Biochemist: A proline, the second of two in a row, stands out in a loop at this site on the PaaI family thioesterase from Rhizobium sp. TH135.

The target sequence is: MADLLPFELQPPILGQITLTASPTDDFHNLVGTVHGGWIMTMLDTAMALAAQTTLAAGEACMSHETSAKFVKPVRSNAGPVTITGRVISRGRSLITLDGQVQDQNGKLLAHGTSTCVVMAV

The starting design, a helical minibinder of 64 residues, is: MSLLERLAPRLYLFIRIFESFLRRADAAIAAGKGTRAIHDGRTLAKKYLANVTDDYETATRKLQ

Here is the predicted structure of the unmutated complex.
Amino acid sequence: MADLLPFELQPPILGQITLTASPTDDFHNLVGTVHGGWIMTMLDTAMALAAQTTLAAGEACMSHETSAKFVKPVRSNAGPVTITGRVISRGRSLITLDGQVQDQNGKLLAHGTSTCVVMAV
Amino acid sequence: MSLLERLAPRLYLFIRIFESFLRRADAAIAAGKGTRAIHDGRTLAKKYLANVTDDYETATRKLQ
């Protein structure tokens, strides 16, 4: 069966993830804008994936802190958005990340930051 | 509960995401549309999936 992910991963780069997704009516509020929970989930996923690309075998990471700022409403019928996650720095046990959501014209809709702790498995 | 067990729902999602990309990358390469980005991304995705597989195998041996 084909994968039914709500987004598509573009070619990953070490420490950088790009997802494309189209908001659906299932995640909009009463005024036709996409619920902030969906946007937060997409940002968190892109940032966490970016961190994953930097891990060696035997390493896992857990999100310690994730935050977001919503710049503009995302309309449920506005077409696809691009979600990027980027490792800002990676130390021995701490990875710091940022991310952003842009419309198809590149305009910033939301951005966020995250911190992940690296642990042995 | 092990760290991998606490992370398993997120790891299954990440595995599915990279596997979906690999299928699309393989199809693009077979169609003659394999860009440098697609080739490099494929290498990275395969490395990630190999690492996660090794981690699960190691954790399973430790539990026995």
């Amino acid at each position: 069966m084909a994968d039914l992910l709500p987004f598509e991963l573009q070619p990953p780069i070490l420490g950088q993830i790009t997802l494309t997704a189209s908001p659906t009516d299932d995640f909009h509020n009463l005024v036709g804008t996409v619920h902030g929970g969906w946007i937060m989930t997409m940002l968190d996923t892109a940032m966490a994936l970016a961190a994953q690309t930097t891990l060696a075998a035997g390493e896992a990471c857990m999100s310690h802190e994730t935050s977001a700022k919503f710049v503009k409403p995302v309309r449920s019928n506005a077409g696809p958005v691009t979600i990027t996650g980027r490792v800002i720095s990676r130390g021995r046990s701490l990875i710091t990340l940022d991310g952003q959501v842009q419309d198809q014209n590149g305009k910033l809709l939301a951005h966020g930051t995250s911190t992940c702790v690296v642990m042995a498995v | 509960m092990s760290l991998l067990e606490r992370l398993a729902p997120r790891l299954y999602l990440f595995i599915r995401i990279f596997e979906s990309f690999l299928r699309r990358a393989d199809a693009a390469i077979a169609a003659g549309k394999g860009t440098r980005a697609i080739h490099d991304g494929r290498t990275l995705a395969k490395k990630y999936l190999a690492n996660v597989t090794d981690d699960y195998e190691t954790a399973t041996r430790k539990l026995q």

Structural biologist: That is the target's P12. Every structure and binding outcome we discuss is a computed prediction, with nothing measured.

Biochemist: What do Y48W and A59V do in the binder's second helix?

Structural biologist: Predicted affinity rises, and this variant becomes the parent, the design that further substitutions build on. W48 keeps the tyrosine's packing and hydrogen bond with target Q52 and adds a bond to that residue's backbone. V59 reaches target V121, where alanine had no lasting partner. Either substitution could be responsible.

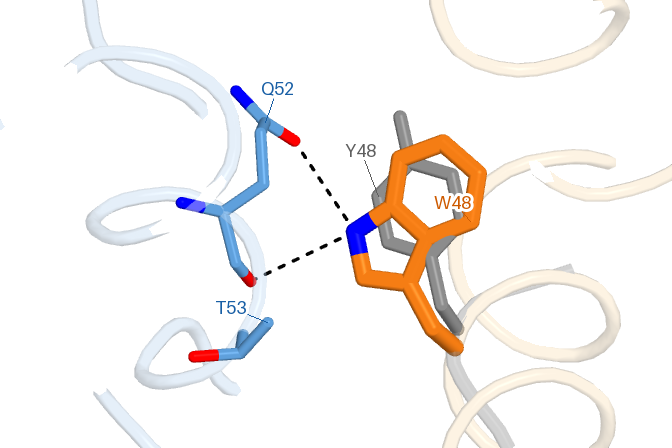
Y48W beside target Q52 and T53, with the old side chain gray, the new one orange and target residues blue. Only one of the repeated predictions is pictured each time, with dashes for its possible hydrogen bonds; the discussion ignores those that don't recur across predictions.

Biochemist: And F14M with F21L, in the first helix?

Structural biologist: The variant ranks worse. M14 still meets target A48 and Q52 but loses L49, while L21 keeps target L9 and P12 but loses Q10 and P11. The broad rings probably cover these surfaces better, though the two effects can't be separated.

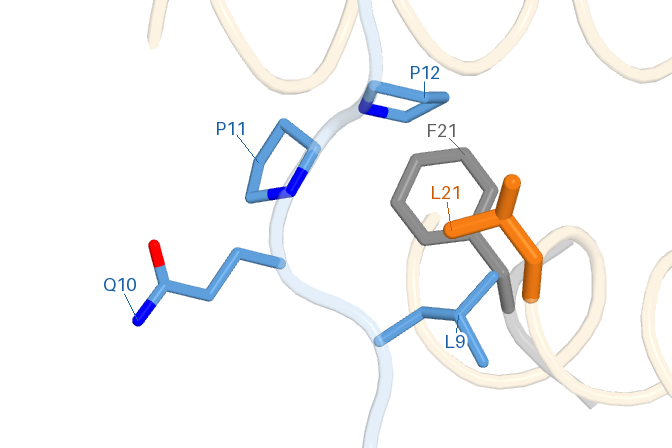
F21L beside target L9, Q10, P11 and P12.

Biochemist: How about R10M with I17K?

Structural biologist: Predicted affinity is about the same, so the parent stays. Binder position 10 trades a salt bridge with target D44 for packing against M62. I17 lies among target L5, F7, L9 and L49; lysine keeps the F7 contact and hydrogen-bonds to the backbone of L5 and F7. The new interactions may offset the lost ones.

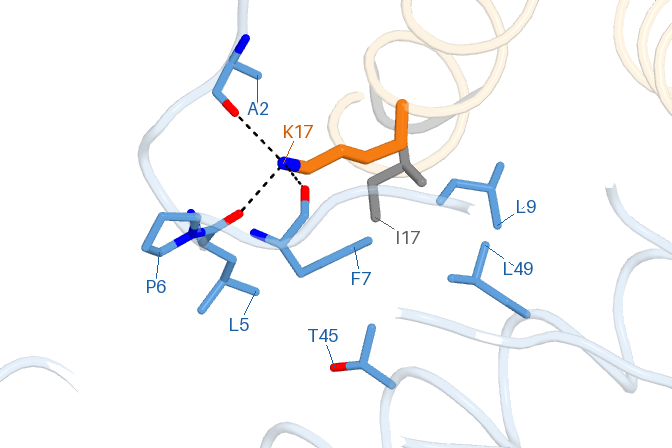
I17K with target residues including L5, F7, L9 and L49.

Biochemist: What happens with L44M in the second helix?

Structural biologist: It is expected to reduce affinity. Methionine meets the same target residues as leucine: P12, I13, L14 and T53. Elsewhere, binder W48 loses its bond to the target's Q52 backbone and binder L7 leaves target A60, while binder K62 gains a bond to the target's V121 backbone. The local contacts don't explain the decline.

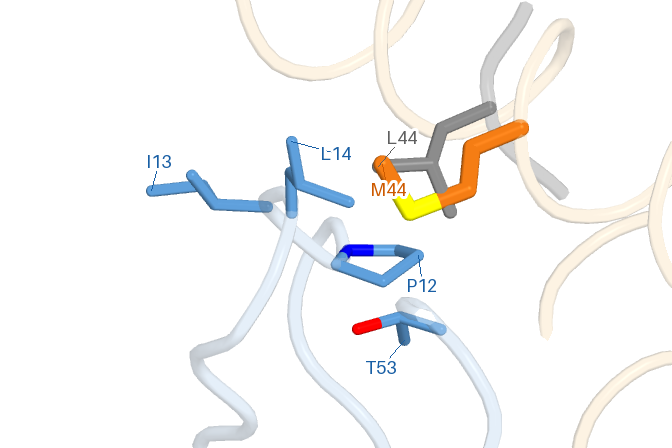
L44M among target P12, I13, L14 and T53.

Biochemist: And R6I, near the start of the first helix?

Structural biologist: This variant is more likely to bind, by the model, and becomes the parent, keeping Y48W and A59V. Both side chains rest against target M62, whose nonpolar surface may suit isoleucine better. Distant contacts shift too: binder W48 gains target P12, I13 and L14, as binder L44 gives up P12 and L14 and binder F18 leaves P12. The benefit could therefore be partly indirect.

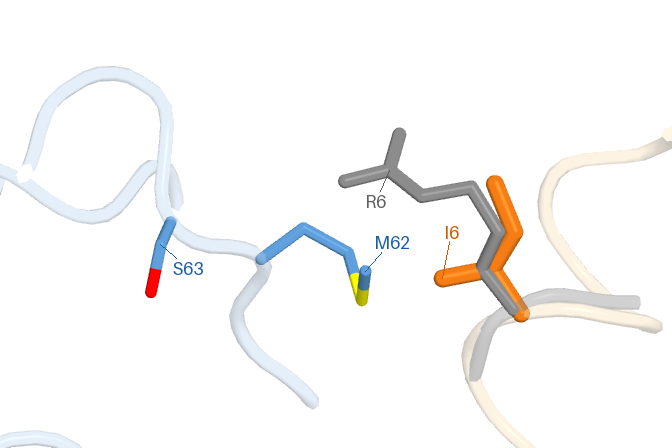
R6I beside target M62 and S63.

Biochemist: What comes of L11E with I38L?

Structural biologist: Predicted affinity falls sharply. Binder L11 only grazes target Q52, and glutamate finds no stable partner, while L38 sits more firmly against target P11 than isoleucine does. Despite gains along that proline loop, binder I6 and L7 both lose target M62, and L7 also loses A60. That loosening may be the cost, but neither substitution is isolated.

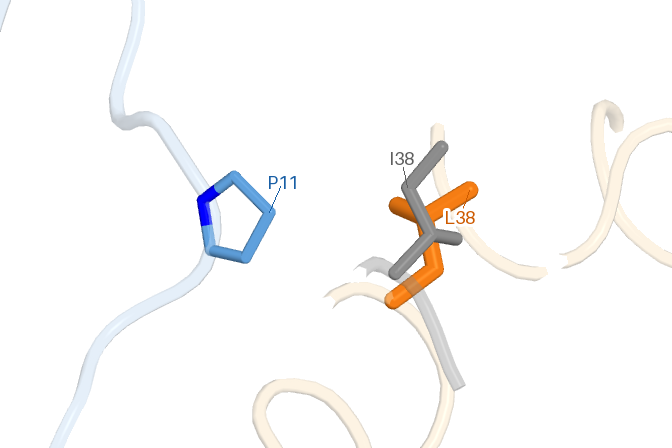
I38L next to target P11.

Biochemist: What does R10V do?

Structural biologist: It ranks far worse. In this parent, binder R10 hydrogen-bonds to target S63, and valine makes no persistent contact. Its short, branched side chain probably lacks the reach, and valine is also less comfortable in a helix.

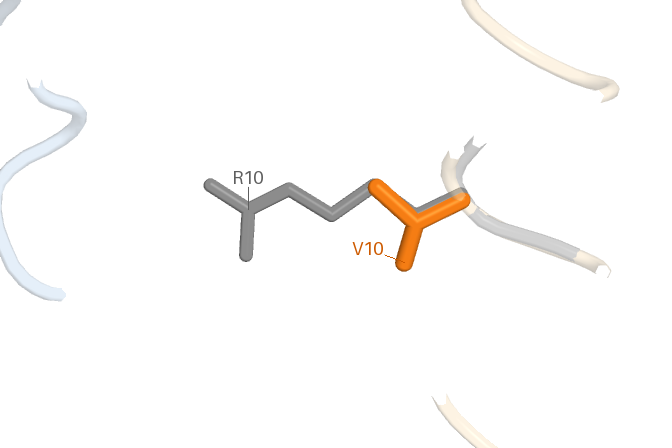
R10V, with the old binder laid onto the new pose and no target residue near enough to draw.

Biochemist: How do F21Q and A37T fare together?

Structural biologist: The predicted effect is negative. Q21 retains target L9, Q10 and P12 but loses P11, which binder position 37 touches as either alanine or threonine. Salt bridges from binder R23 and R24 to target D3 and E8 appear without rescuing it. A polar amide may be a poor replacement for a ring against prolines, although threonine could contribute.

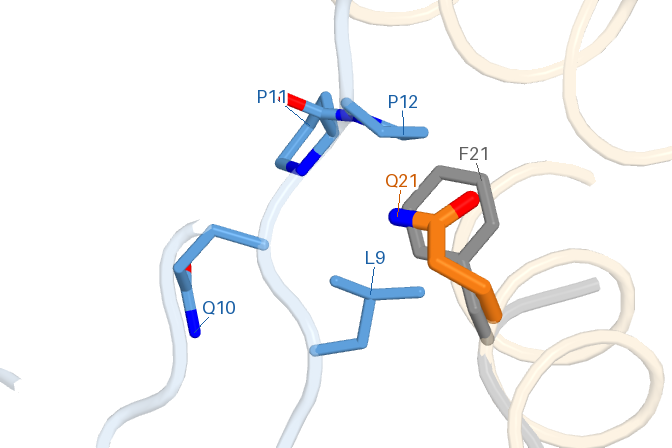
F21Q against target L9, Q10, P11 and P12.

Biochemist: And L3G with S20A?

Structural biologist: The ranking hardly moves, and neither is carried forward. Glycine gives up leucine's packing against target M62 and M119, merely brushing M62. Alanine loses serine's hydrogen bond to target D3. Those contacts may be dispensable, or balanced by binder R10 reaching target A48 and binder R24 pairing with target E8.

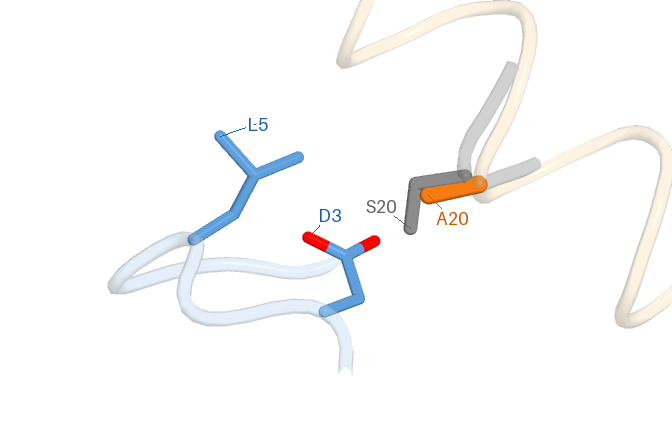
S20A near target D3 and L5.

Biochemist: What about R10M by itself?

Structural biologist: Predicted affinity is essentially unchanged, so the parent keeps arginine. Methionine loses the bond to target S63 and only skims C61. That bond therefore seems inessential, and its loss alone can't explain valine's result. Length or helix preference may matter more.

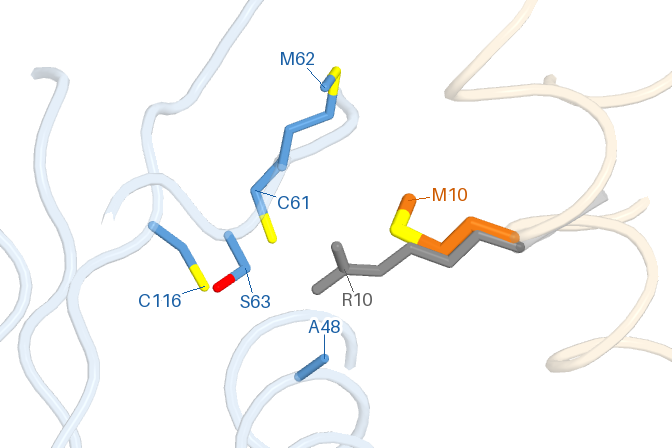
R10M with target residues including C61, M62 and S63.

Biochemist: What is the effect of F14Y with F18M?

Structural biologist: By the model, the variant is less likely to bind. Y14 keeps target L49 and Q52 but loses A48. Binder F18 lies against target L9 and L49, whereas methionine scarcely reaches L49. Binder W48 also loses target I13. This largely nonpolar patch seems to prefer the phenylalanines, though either substitution could dominate.

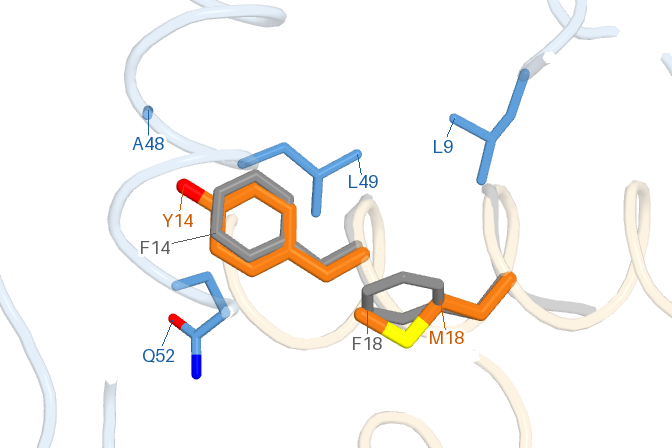
F14Y and F18M beside target L9, A48, L49 and Q52.

Biochemist: And R23Q with L44F?

Structural biologist: The predicted effect is strongly negative. Binder position 23 just swaps a faint contact with target D3 for one with M1. F44 takes up target P12, L14 and T53 in place of leucine's I13, while binder W48 loses P12, I13 and L14 and settles against target Q52. The added ring plausibly crowds tryptophan off the loop, although R23Q can't be excluded.

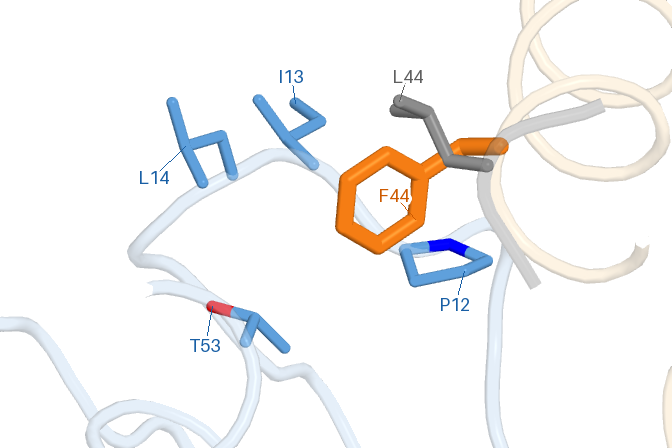
L44F among target P12, I13, L14 and T53.

Biochemist: How does L7F compare with the parent?

Structural biologist: It ranks worse. Leucine touches target A60 and M62, and phenylalanine keeps only A60. Binder W48 again loses target P12, I13 and L14, although binder F18 and L44 pick up P12. The bulkier side chain may change how both helices sit.

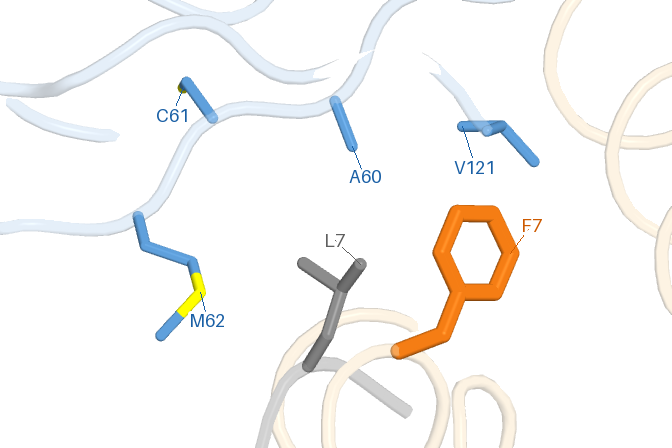
L7F near target A60, C61, M62 and V121.

Biochemist: What about G41W in the second helix?

Structural biologist: It is expected to reduce affinity greatly. Glycine lies just within reach of target P12, and tryptophan presses against both P11 and P12. However, binder A37, L44 and T58 lose target P11, I13 and V121, respectively. Having no side chain here probably lets the helix approach closely, whereas a large ring props it away.

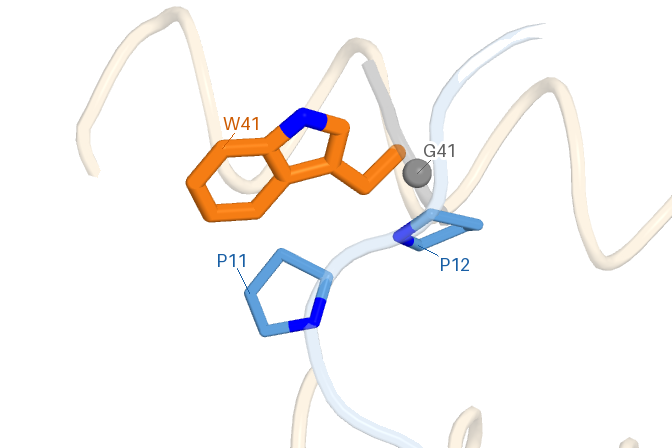
G41W beside target P11 and P12.

Biochemist: And R10E?

Structural biologist: Predicted affinity falls. The bond to target S63 disappears, and glutamate places its negative charge near target D44. Binder I6 and L7 also lose target M62 and A60, respectively. Since neutral methionine is tolerated here, repulsion is a likelier cause than the missing positive charge.

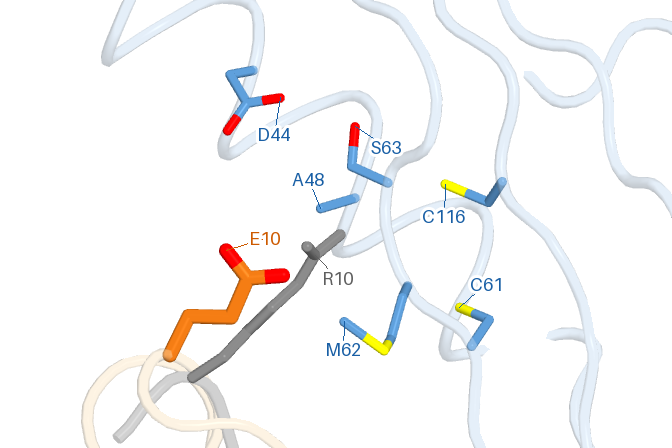
R10E with target residues including D44, M62 and S63.

Biochemist: What does I17T change?

Structural biologist: The model makes this variant less likely to bind. Threonine keeps target F7 and L9 but loses L5 and L49, and binder I6 and L7 come away from target M62. A short polar side chain probably underfills this hydrophobic cluster. Lysine, tolerated earlier alongside R10M, may compensate through its length and its bonds to the target backbone.

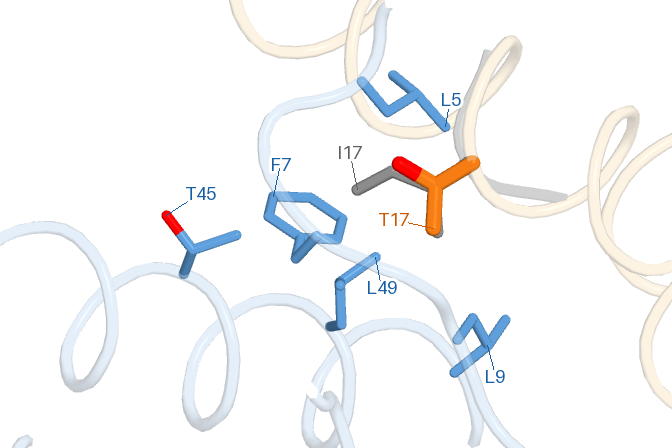
I17T among target L5, F7, L9, T45 and L49.

Biochemist: How about F21Y with R24Y?

Structural biologist: The pair ranks worse. Y21 preserves the ring's contacts with target L9 through P12. Y24 has no consistent partner, losing arginine's packing against target E8 and its bond to the L9 backbone. That points toward position 24, but the new hydroxyl at 21 could matter too.

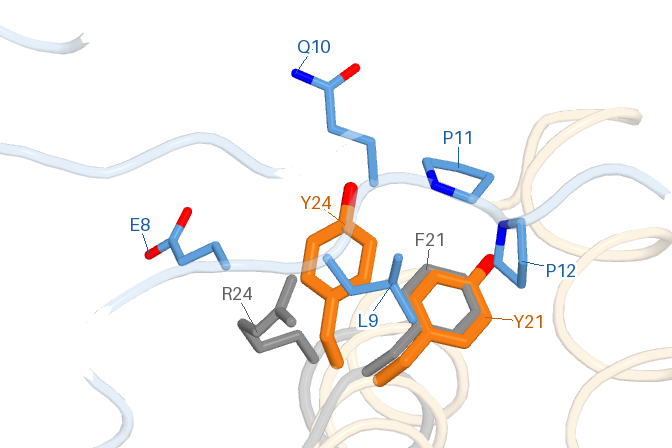
F21Y and R24Y along target E8, L9, Q10, P11 and P12.

Biochemist: And R24K with N51V?

Structural biologist: The predicted effect is roughly neutral, and the parent stays. Lysine loses the bond to the target's L9 backbone but remains against E8 and forms salt bridges with D3 and E8. V51 replaces asparagine's packing against target A57 with glancing contacts in that area. The salt bridges may make up for the losses.

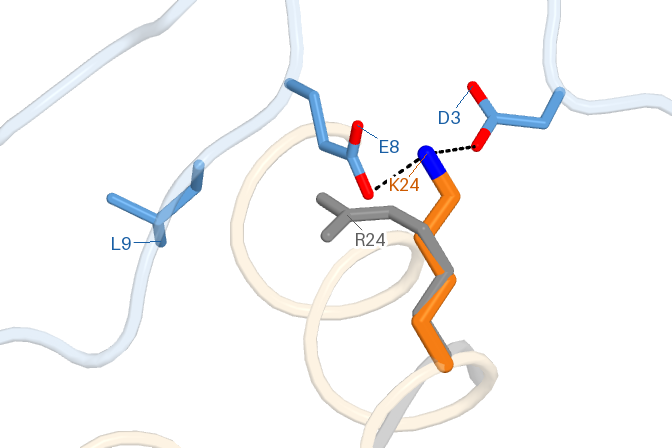
R24K near target D3, E8 and L9.

Biochemist: Which design ranks best overall?

Structural biologist: The one carrying R6I, Y48W and A59V, which ranks better than the start and has a confidently predicted interface.

Its sequence is: MSLLEILAPRLYLFIRIFESFLRRADAAIAAGKGTRAIHDGRTLAKKWLANVTDDYETVTRKLQ

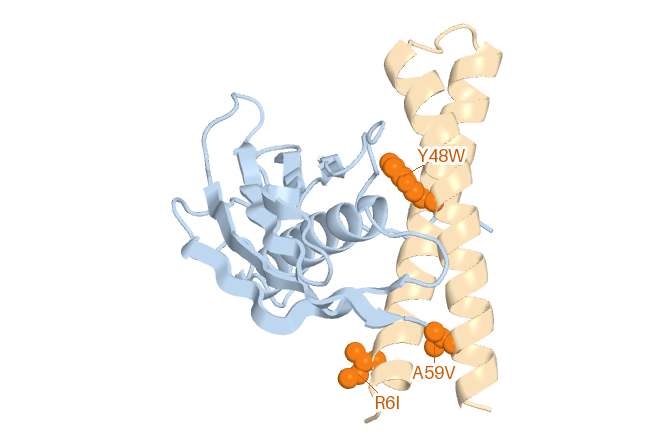
The whole final complex, with the target pale blue, the binder pale orange and side chains that differ from the start as orange spheres.

Biochemist: So what does this target want from a binder?

Structural biologist: The predictions favor a closely fitted, mostly hydrophobic face. On the first helix, that means isoleucine at 6 and leucine at 7 against target M62, phenylalanines at 14 and 18 around target L49, isoleucine at 17 among target L5, F7 and L9, and phenylalanine at 21 over the target's proline pair. On the second, they favor tryptophan at 48 against target P12 through L14, with leucine at 44 and glycine at 41 apparently leaving it room to approach. Support for the phenylalanines, W48 and V59 comes from paired substitutions, so their individual shares are uncertain.

At the polar edges, binder position 10 accepts arginine or methionine, and position 24 seems suited to a long, positive side chain near target E8. The predictions argue against valine or glutamate at 10, threonine at 17, methionine at 44 and the combination of L11E with I38L. They also discourage large rings at 7, 41 and probably 44, where added bulk comes with lost contacts elsewhere on the interface.